Mutating a minibinder against a putative phage tail assembly chaperone

The surface covered by the binder is mostly helical, a patch of methionines and leucines bordered by polar and charged side chains. It belongs to a putative phage tail assembly chaperone from the Vibrio harveyi group. All structures here were modelled, and every statement about binding is a prediction from those models, not a measurement.

Target sequence: MSDKTESKMQPIAIDENEALKILEGFAAKNEIIVPFVVNGQMLHEGIKFNVPLERYNKFLNDSQSGKQSMTATAKNFLIDIVDKEHKAFLIKSLQVKGVLNYFMERVTSEAQPNFGETLD

Starting binder, 78 residues: SNIPETDDNREGLFPIVLFFANQMRDREGRRELRRLMDEVRAGGPLEPILEEAVRVAERYAPQHKEMNRRIVDNFRAQ

Computed backbone of the complex, before any changes:
């Protein structure tokens, strides 16, 4: 059971379903909590977002489609991933210039797993 | 070819540069893109920032070139 961490291992013959379950584990907890601070004043102590890979990929696809502006695409992304208890607050906050980019930066900066790296 | 210097374009350019930075595995390329994000926020000229962001992304992450160009083309067409 301890051989999974060895560096330079031979390729493991795992069927596709097992590989997919391993990949699901990397995406299982994508919660990001963003304090909302403006000019030193805390307007909210922690807005919760859930950013699974499929939502991030949907954002990428929407931004390539040309059906909506990049601004609308980014707003819809945040509204889609925010915890329901904060949704109304976020929607109202997004009407203020700069709020979109405040949350986009803090929500997306750590959304991707590391691929191709091995543990030593 | 220059994108208008409107508030909407500034708001829309930021997530594009952010997206390029988030897909950037190269540490120096990511740092360059984050500096461009700061320039957008600071009111820098949008077209030179977009051109530089594309140049950085194509240099350090050529595997994303087609996707990045679609995003940029759609942005310019808005």
């Amino acid at each position: 059971m301890s051989d999974k961490t060895e560096s330079k291992m031979q390729p493991i013959a795992i069927d596709e379903n097992e590989a997919l379950k391993i990949l699901e584990g990397f995406a299982a907890k994508n919660e990001i909590i963003v304090p909302f601070v403006v000019n030193g004043q805390m307007l909210h102590e922690g807005i919760k977002f859930n950013v699974p890979l499929e939502r991030y990929n949907k954002f990428l696809n929407d931004s390539q489609s040309g059906k909506q502006s990049m601004t609308a695409t980014a707003k819809n992304f945040l509204i889609d991933i925010v915890d329901k208890e904060h949704k109304a607050f976020l929607i109202k906050s997004l009407q203020v210039k700069g709020v979109l980019n405040y949350f986009m930066e803090r929500v997306t900066s750590e959304a991707q797993p590391n691929f191709g790296e091995t543990l030593d | 070819s220059n994108i208008p210097e409107t508030d909407d374009n500034r708001e829309g350019l930021f997530p594009i540069v952010l997206f390029f930075a988030n897909q950037m595995r190269d540490r120096e390329g990511r740092r360059e893109l984050r500096r461009l994000m700061d320039e957008v926020r600071a009111g820098g000229p949008l077209e030179p920032i977009l051109e530089e962001a594309v140049r950085v992304a194509e240099r350090y992450a050529p595997q994303h070139k087609e996707m990045n160009r679609r995003i940029v083309d759609n942005f310019r067409a808005q």

The binder's first helix lay across the target's Met70, Thr71, Leu100 and Met104. Its second helix reached target Glu105, and its fourth lay against target Ser63 and Gln64. Each candidate was made from the running best, initially this design. Mutations are always in the binder.

The first candidate, Gly12→Val + Asn22→Tyr, was predicted to reduce binding greatly. In the first helix, Gly12 had grazed the target's Met70 and Thr71, while Asn22 hydrogen-bonded to its Thr108. The mutant could not be placed reliably, so its contacts were unknown. A branched valine may have crowded a spot where glycine fitted, though the tyrosine could also have contributed.

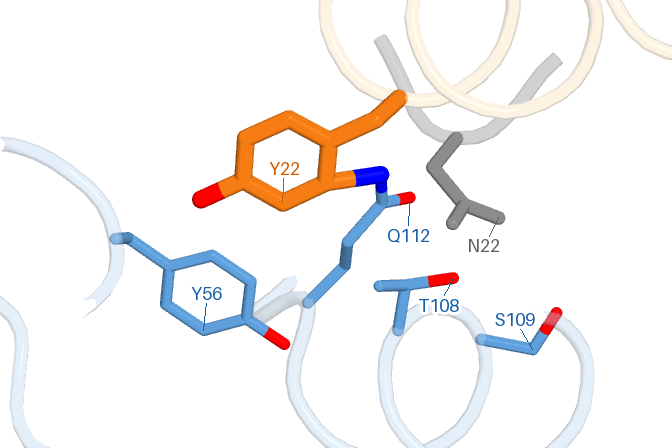
Asn22→Tyr near target Tyr56, Thr108 and Gln112, with the old side chain gray, the new one orange and target residues blue. In every panel, a dashed line is a polar contact in that particular model; some don't hold up in repeat predictions, and the text doesn't count them.

Glu11→Asn + Arg41→Gln was expected to bind far less avidly than the running best. Glu11, in the first helix, had rested against target Thr71 and Leu100, which the shorter asparagine only brushed. Arg41, in the second helix, had formed a salt bridge with target Glu105, and neutral glutamine lost it. Either loss could have mattered.

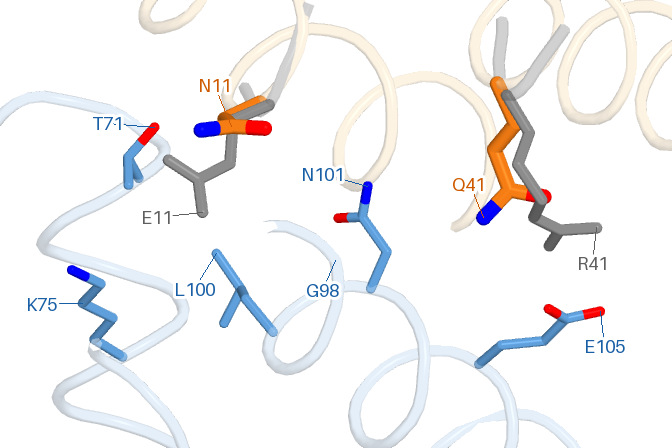
Glu11→Asn + Arg41→Gln with target Thr71, Leu100, Asn101 and Glu105.

Ala21→Lys was modelled as the stronger binder. Neither alanine nor lysine made lasting contact with the target from this first-helix position, so the contacts did not explain the gain. Lys21 was carried forward in the new running best.

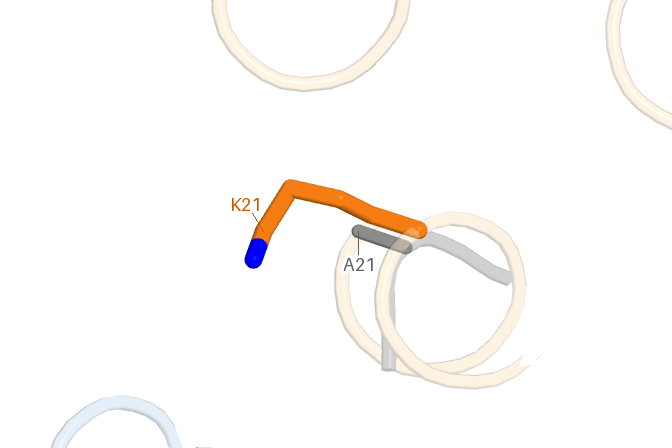
Ala21→Lys, with no target residue near enough to be drawn.

With Glu11→Gln + Asn74→Ser, predicted affinity roughly matched the running best. Gln11 kept glutamate's contact with target Thr71 but not Leu100. In the fourth helix, Asn74 had hydrogen-bonded to the target backbone at Ser63 and Gln64, and serine did so at Gln64 and Gly66. Apparently the charge at 11 was dispensable and another small polar residue could serve at 74. Neither mutation was kept.

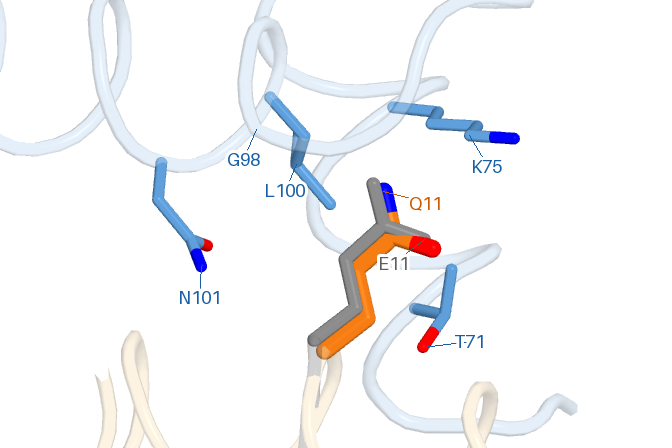
Glu11→Gln with target Thr71, Leu100 and Asn101.

For Ile71→Tyr + Asn74→Ser, computed affinity fell. Tyr71 retained isoleucine's fourth-helix packing against target Ser63 and Gln64 and added a hydrogen bond to Gln64, while Ser74 bonded to the Gly66 backbone. However, the binder's Met67 and Arg70 lost Gln64, and its Pro15 lost Ala74, despite new polar contacts elsewhere. Since Ser74 had been tolerated in the previous pair, I suspect the bulky ring shifted the helix.

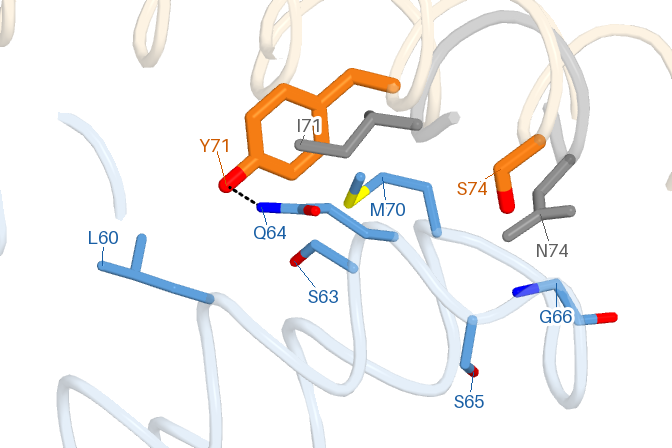
Ile71→Tyr + Asn74→Ser with target Ser63, Gln64 and Gly66.

Arg25→Asn + Met67→Asn sharply weakened the modelled interaction. Arg25, in the loop after the first helix, had only skimmed target Phe115, and asparagine made no lasting contact. In the fourth helix, Asn67 still lay against target Gln64, as methionine had. These small changes did not account for so large a drop.

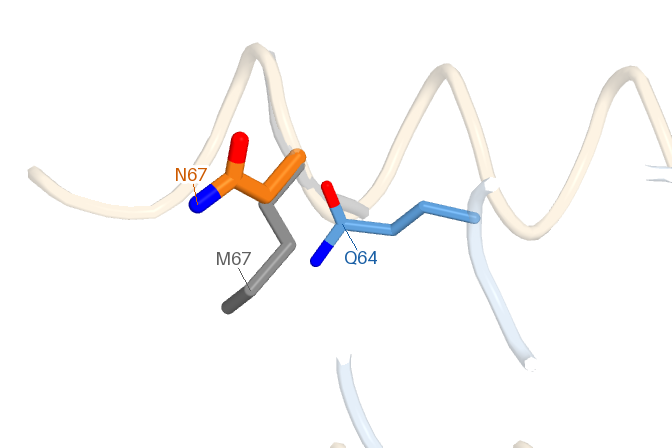
Met67→Asn beside target Gln64.

Ile16→Tyr + Leu18→Ile was expected to reduce binding severely. Both first-helix positions kept their target partners, Met70 for residue 16 and Met104 and Glu105 for residue 18. Binder Pro15 and Met67 gained packing, while Asp8 lost a hydrogen bond to target Thr71. The contacts gave no clear explanation, although a large ring or a β-branched side chain might have fitted these places poorly.

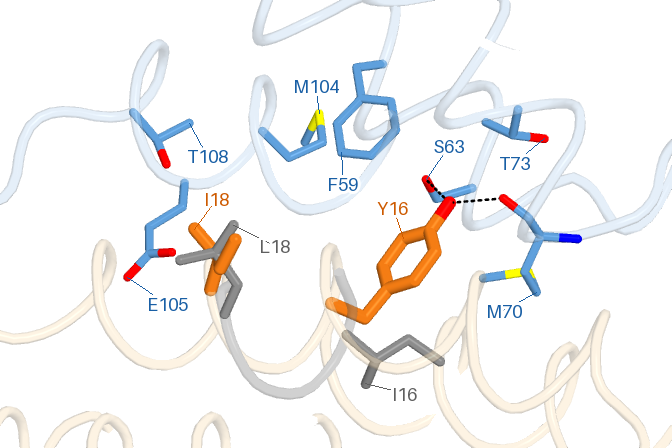
Ile16→Tyr + Leu18→Ile with target Met70, Met104 and Glu105.

Pro15→Leu + Arg34→Lys was predicted to bind more avidly than the running best. Pro15 had touched target Ala74, whereas leucine reached from the first helix to Met70, Thr71, Leu100, Asn101 and Met104. Lys34, in the second helix, just grazed target Glu105, where arginine had made no lasting contact. Binder Phe19 and Asn22 gained packing and Gln23 bonded to target Tyr56, while the backbone at Asp8 and Gly12 lost hydrogen bonds to target Thr71. Leucine plausibly filled a hydrophobic hollow and suited the helix better than proline, but it was not tested alone. Both mutations entered the running best.

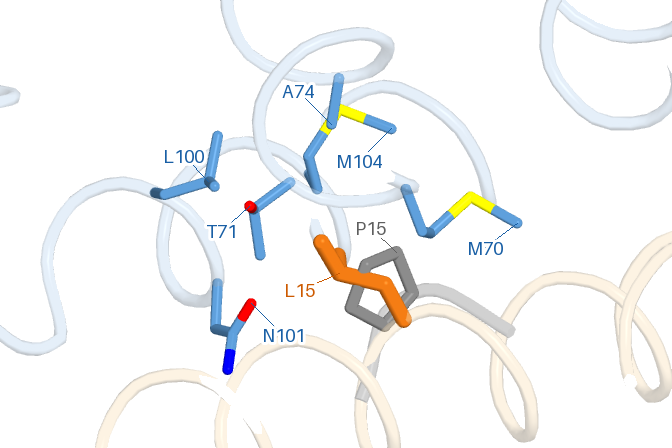
Pro15→Leu among target Met70, Thr71, Ala74, Leu100, Asn101 and Met104.

Met67→Gln was predicted to be neither a stronger nor a weaker binder. Glutamine preserved methionine's packing against target Gln64 and added a hydrogen bond, as an amide can. Binder Arg70 lost Gln64, and Arg25 lost the salt bridge it made to target Glu117 in the running best. Gains and losses may have cancelled, and Met67 stayed.

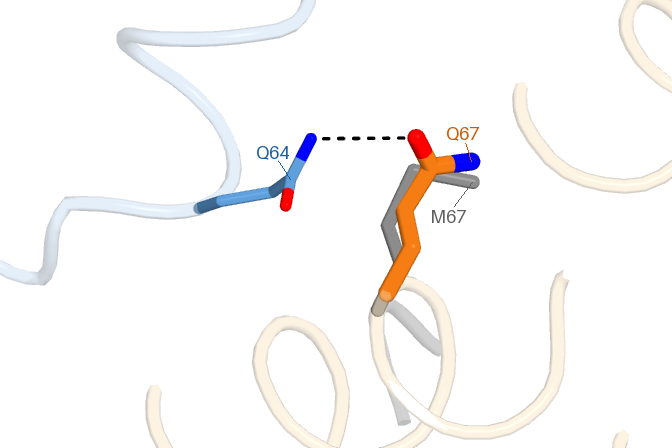
Met67→Gln beside target Gln64.

With Asp8→Glu, modelled affinity matched the running best. Aspartate, early in the first helix, had brushed target Thr71, and the longer glutamate brushed Ser69 as well. Binder Leu15 lost Thr71 and the Arg25 salt bridge disappeared, without apparent cost. Position 8 seemed peripheral, and Asp8 remained.

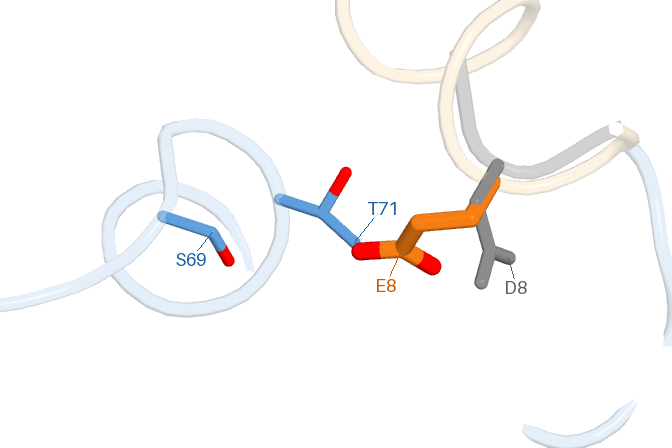
Asp8→Glu near target Ser69 and Thr71.

For Gln23→Arg, predicted affinity stayed level. At the end of the first helix, glutamine's hydrogen bond to target Tyr56 gave way to packing against Leu60, and the Arg25 salt bridge was again absent. Arginine's long aliphatic stem may have compensated for the lost bond. The mutation was not kept.

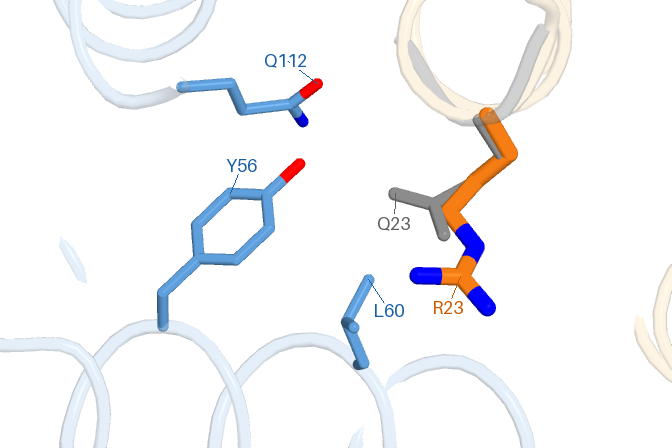
Gln23→Arg with target Tyr56, Leu60 and Gln112.

Gln63→Glu + Met67→Gln left the computed interaction essentially alone. Binder position 63, in a loop, had no lasting target contact with either side chain. Gln67 again packed against and hydrogen-bonded to target Gln64, and Arg25 again lost its bridge. As Met67→Gln alone had been neutral, the added charge seemed to matter little, and the running best stood.

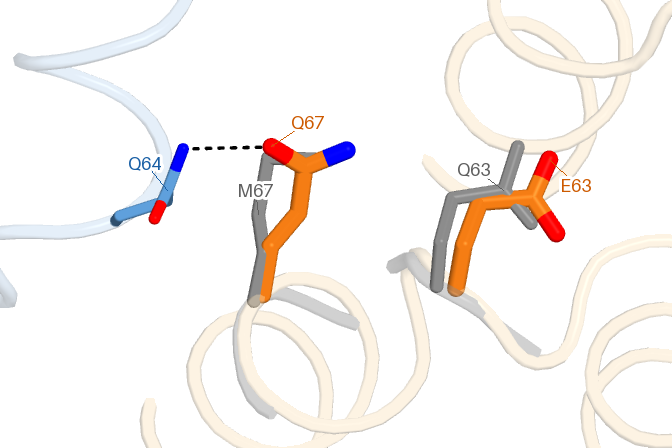
Gln63→Glu + Met67→Gln with target Gln64.

Glu11→Arg + Leu15→Tyr was predicted to reduce binding drastically. These residues, a helical turn apart, had both rested against target Thr71 and Leu100. The model found no dependable arrangement for the mutant, so any explanation is tentative. Tyrosine may have been too large and polar for leucine's hollow, and arginine would have brought positive charge near target Lys97.

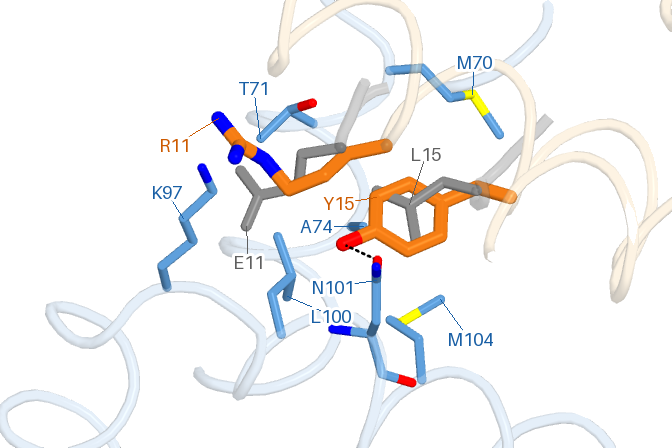
Glu11→Arg + Leu15→Tyr with target Met70, Thr71, Lys97, Leu100 and Met104.

Asn22→Leu + Arg41→Lys was expected to bind about as well as the running best. Leucine gave up asparagine's hydrogen bond to target Thr108 but lay against Leu60, Thr108 and Gln112, bonding to the last through backbone. Lys41 preserved the salt bridge to target Glu105, suggesting that either positive side chain could serve. Binder Phe19 gained a contact, Ile16, Leu18 and Gln23 lost some, and Asp38 came close to the like-charged Glu105. Neither mutation was retained.

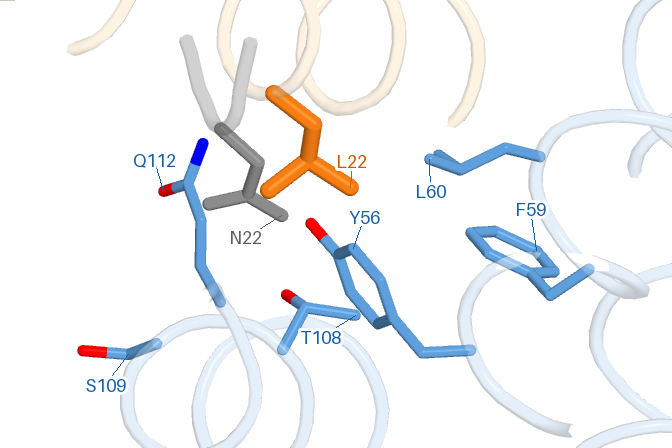
Asn22→Leu with target Tyr56, Leu60, Thr108 and Gln112.

Ile16→Leu + Arg25→Pro was modelled as neither stronger nor weaker. Leu16 held target Met70 more loosely than isoleucine had, though binder Ile71 now reached that methionine. Binder Glu11 gained a hydrogen bond to target Thr71 as Leu15 lost touch with it. Proline abolished the loop's salt bridge to target Glu117, which again appeared expendable. The running best was unchanged.

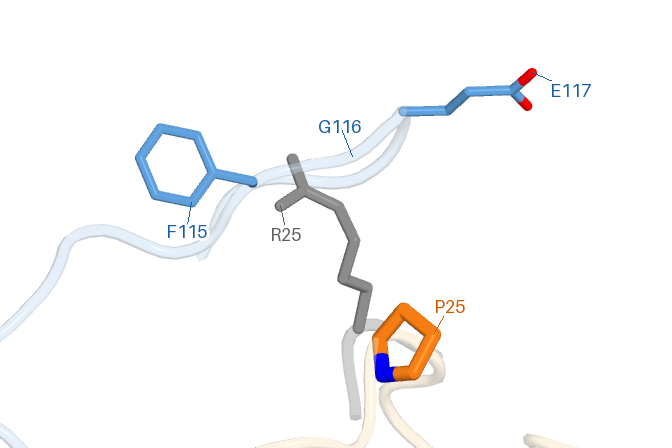
Arg25→Pro near target Phe115, Gly116 and Glu117.

With Asp7→Glu, expected affinity was comparable to the running best. Asp7, at the start of the first helix, had formed a salt bridge with target Lys97, which glutamate scarcely reached despite its equal charge. Binder Glu11 again replaced Leu15 at target Thr71 with a hydrogen bond, perhaps offsetting the loss. Asp7 stayed.

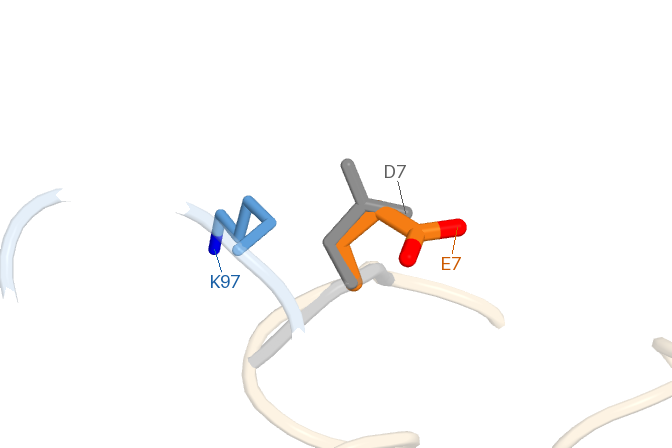
Asp7→Glu beside target Lys97.

For Leu15→Phe + Arg27→Ile, predicted affinity fell steeply. Phenylalanine touched all of leucine's target partners plus Ala74, but binder Ile16 lost Met70 and Arg25 lost Glu117. Ile27, in the second helix, grazed target Asp120, where arginine had made no lasting contact. The ring may have propped the first helix away from the surface, which would fit the tyrosine result, although neither aromatic was tested alone.

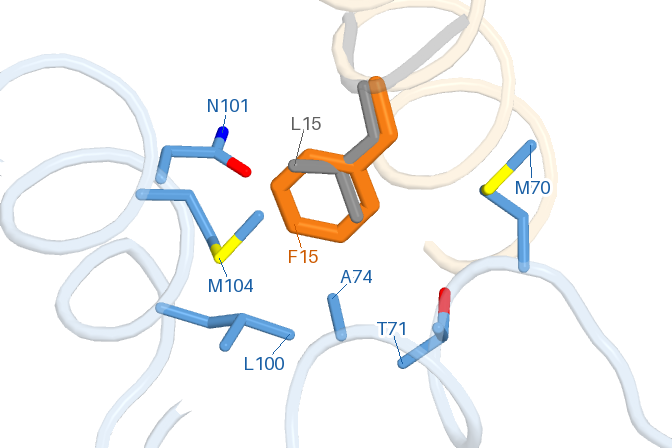
Leu15→Phe among target Met70, Thr71, Ala74, Leu100, Asn101 and Met104.

Arg25→Lys had little effect on the modelled interaction. Lysine kept the charge but lost both the packing and the salt bridge with target Glu117. This single mutation was the cleanest evidence that the loop contact contributed little. Arg25 remained.

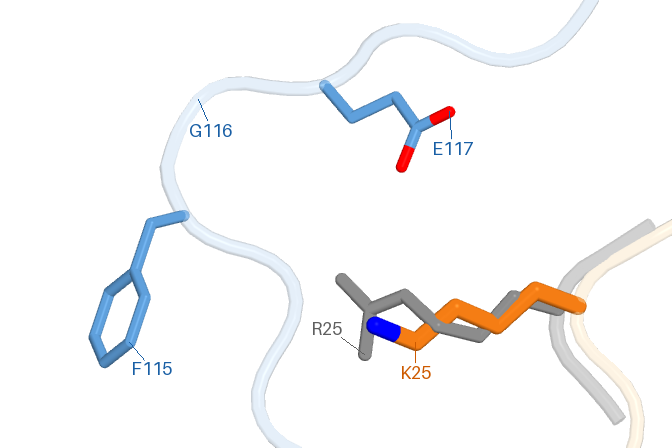
Arg25→Lys near target Phe115, Gly116 and Glu117.

Asn22→Trp + Gln23→Phe was predicted to do essentially nothing to binding. Tryptophan spread over target Tyr56, Phe59, Phe77, Thr108 and Gln112 and hydrogen-bonded to the Thr108 backbone. Phe23 traded the bond to target Tyr56 for packing against Leu60, and binder Ile71 reached target Met70. This end of the first helix evidently had room for rings, but the contacts did not explain why the extra packing brought no gain. The pair was not kept.

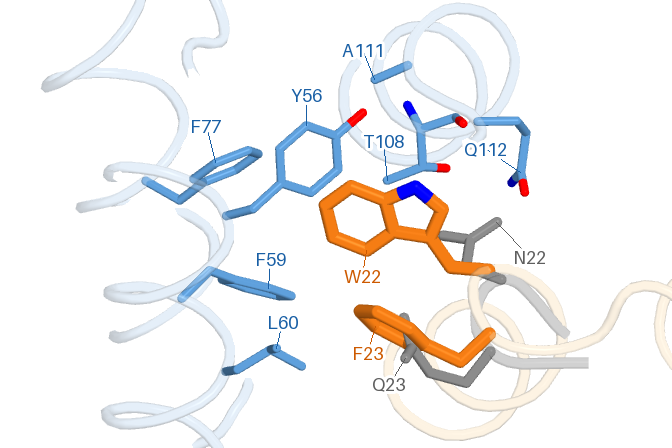
Asn22→Trp + Gln23→Phe with target Tyr56, Phe59, Leu60, Phe77, Thr108 and Gln112.

The best design overall therefore carried Pro15→Leu + Ala21→Lys + Arg34→Lys. It was predicted to bind far better than the start, with a confidently modelled interface.

Final binder: SNIPETDDNREGLFLIVLFFKNQMRDREGRRELKRLMDEVRAGGPLEPILEEAVRVAERYAPQHKEMNRRIVDNFRAQ

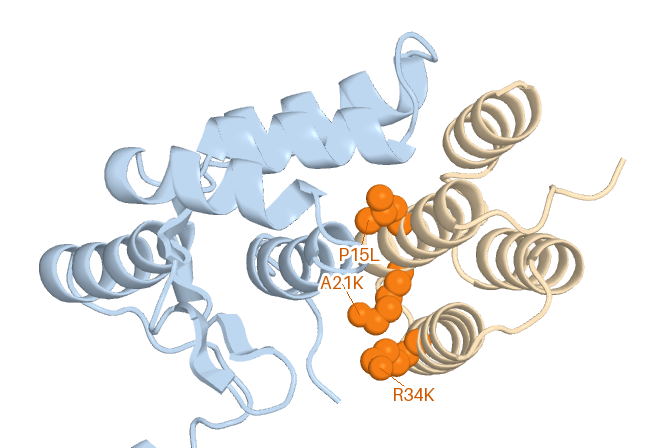
The final complex, with the target pale blue, the binder pale orange and side chains that differ from the start as orange spheres.

For this target, the predictions favor a first helix with a medium-sized aliphatic residue, leucine, at binder position 15, seated among target Met70, Thr71, Leu100 and Met104. Binder Phe14, Ile16, Leu18 and Phe19 supply the surrounding hydrophobic packing. The models also favor glutamate or glutamine at binder position 11, and arginine or lysine at 41 facing target Glu105. Along target Gln64, the fourth helix does well with methionine or glutamine at 67, isoleucine at 71 and a small hydrogen-bonding residue at 74. Lysine at 21 is favored for reasons the contacts leave open, and Lys34 came only alongside Leu15.

Binder positions 7, 8, 22, 23 and 25 accepted some substitutions without predicted gain, even where a salt bridge was lost or packing added. The predictions argue against aromatic rings at 15, 16 and 71, valine at 12, isoleucine at 18, asparagine at 11 or 67, and removing the charge at 41, though each warning rests on paired mutations. Overall, they favor side chains that fit the central hydrophobic patch over those that merely touch more of the target.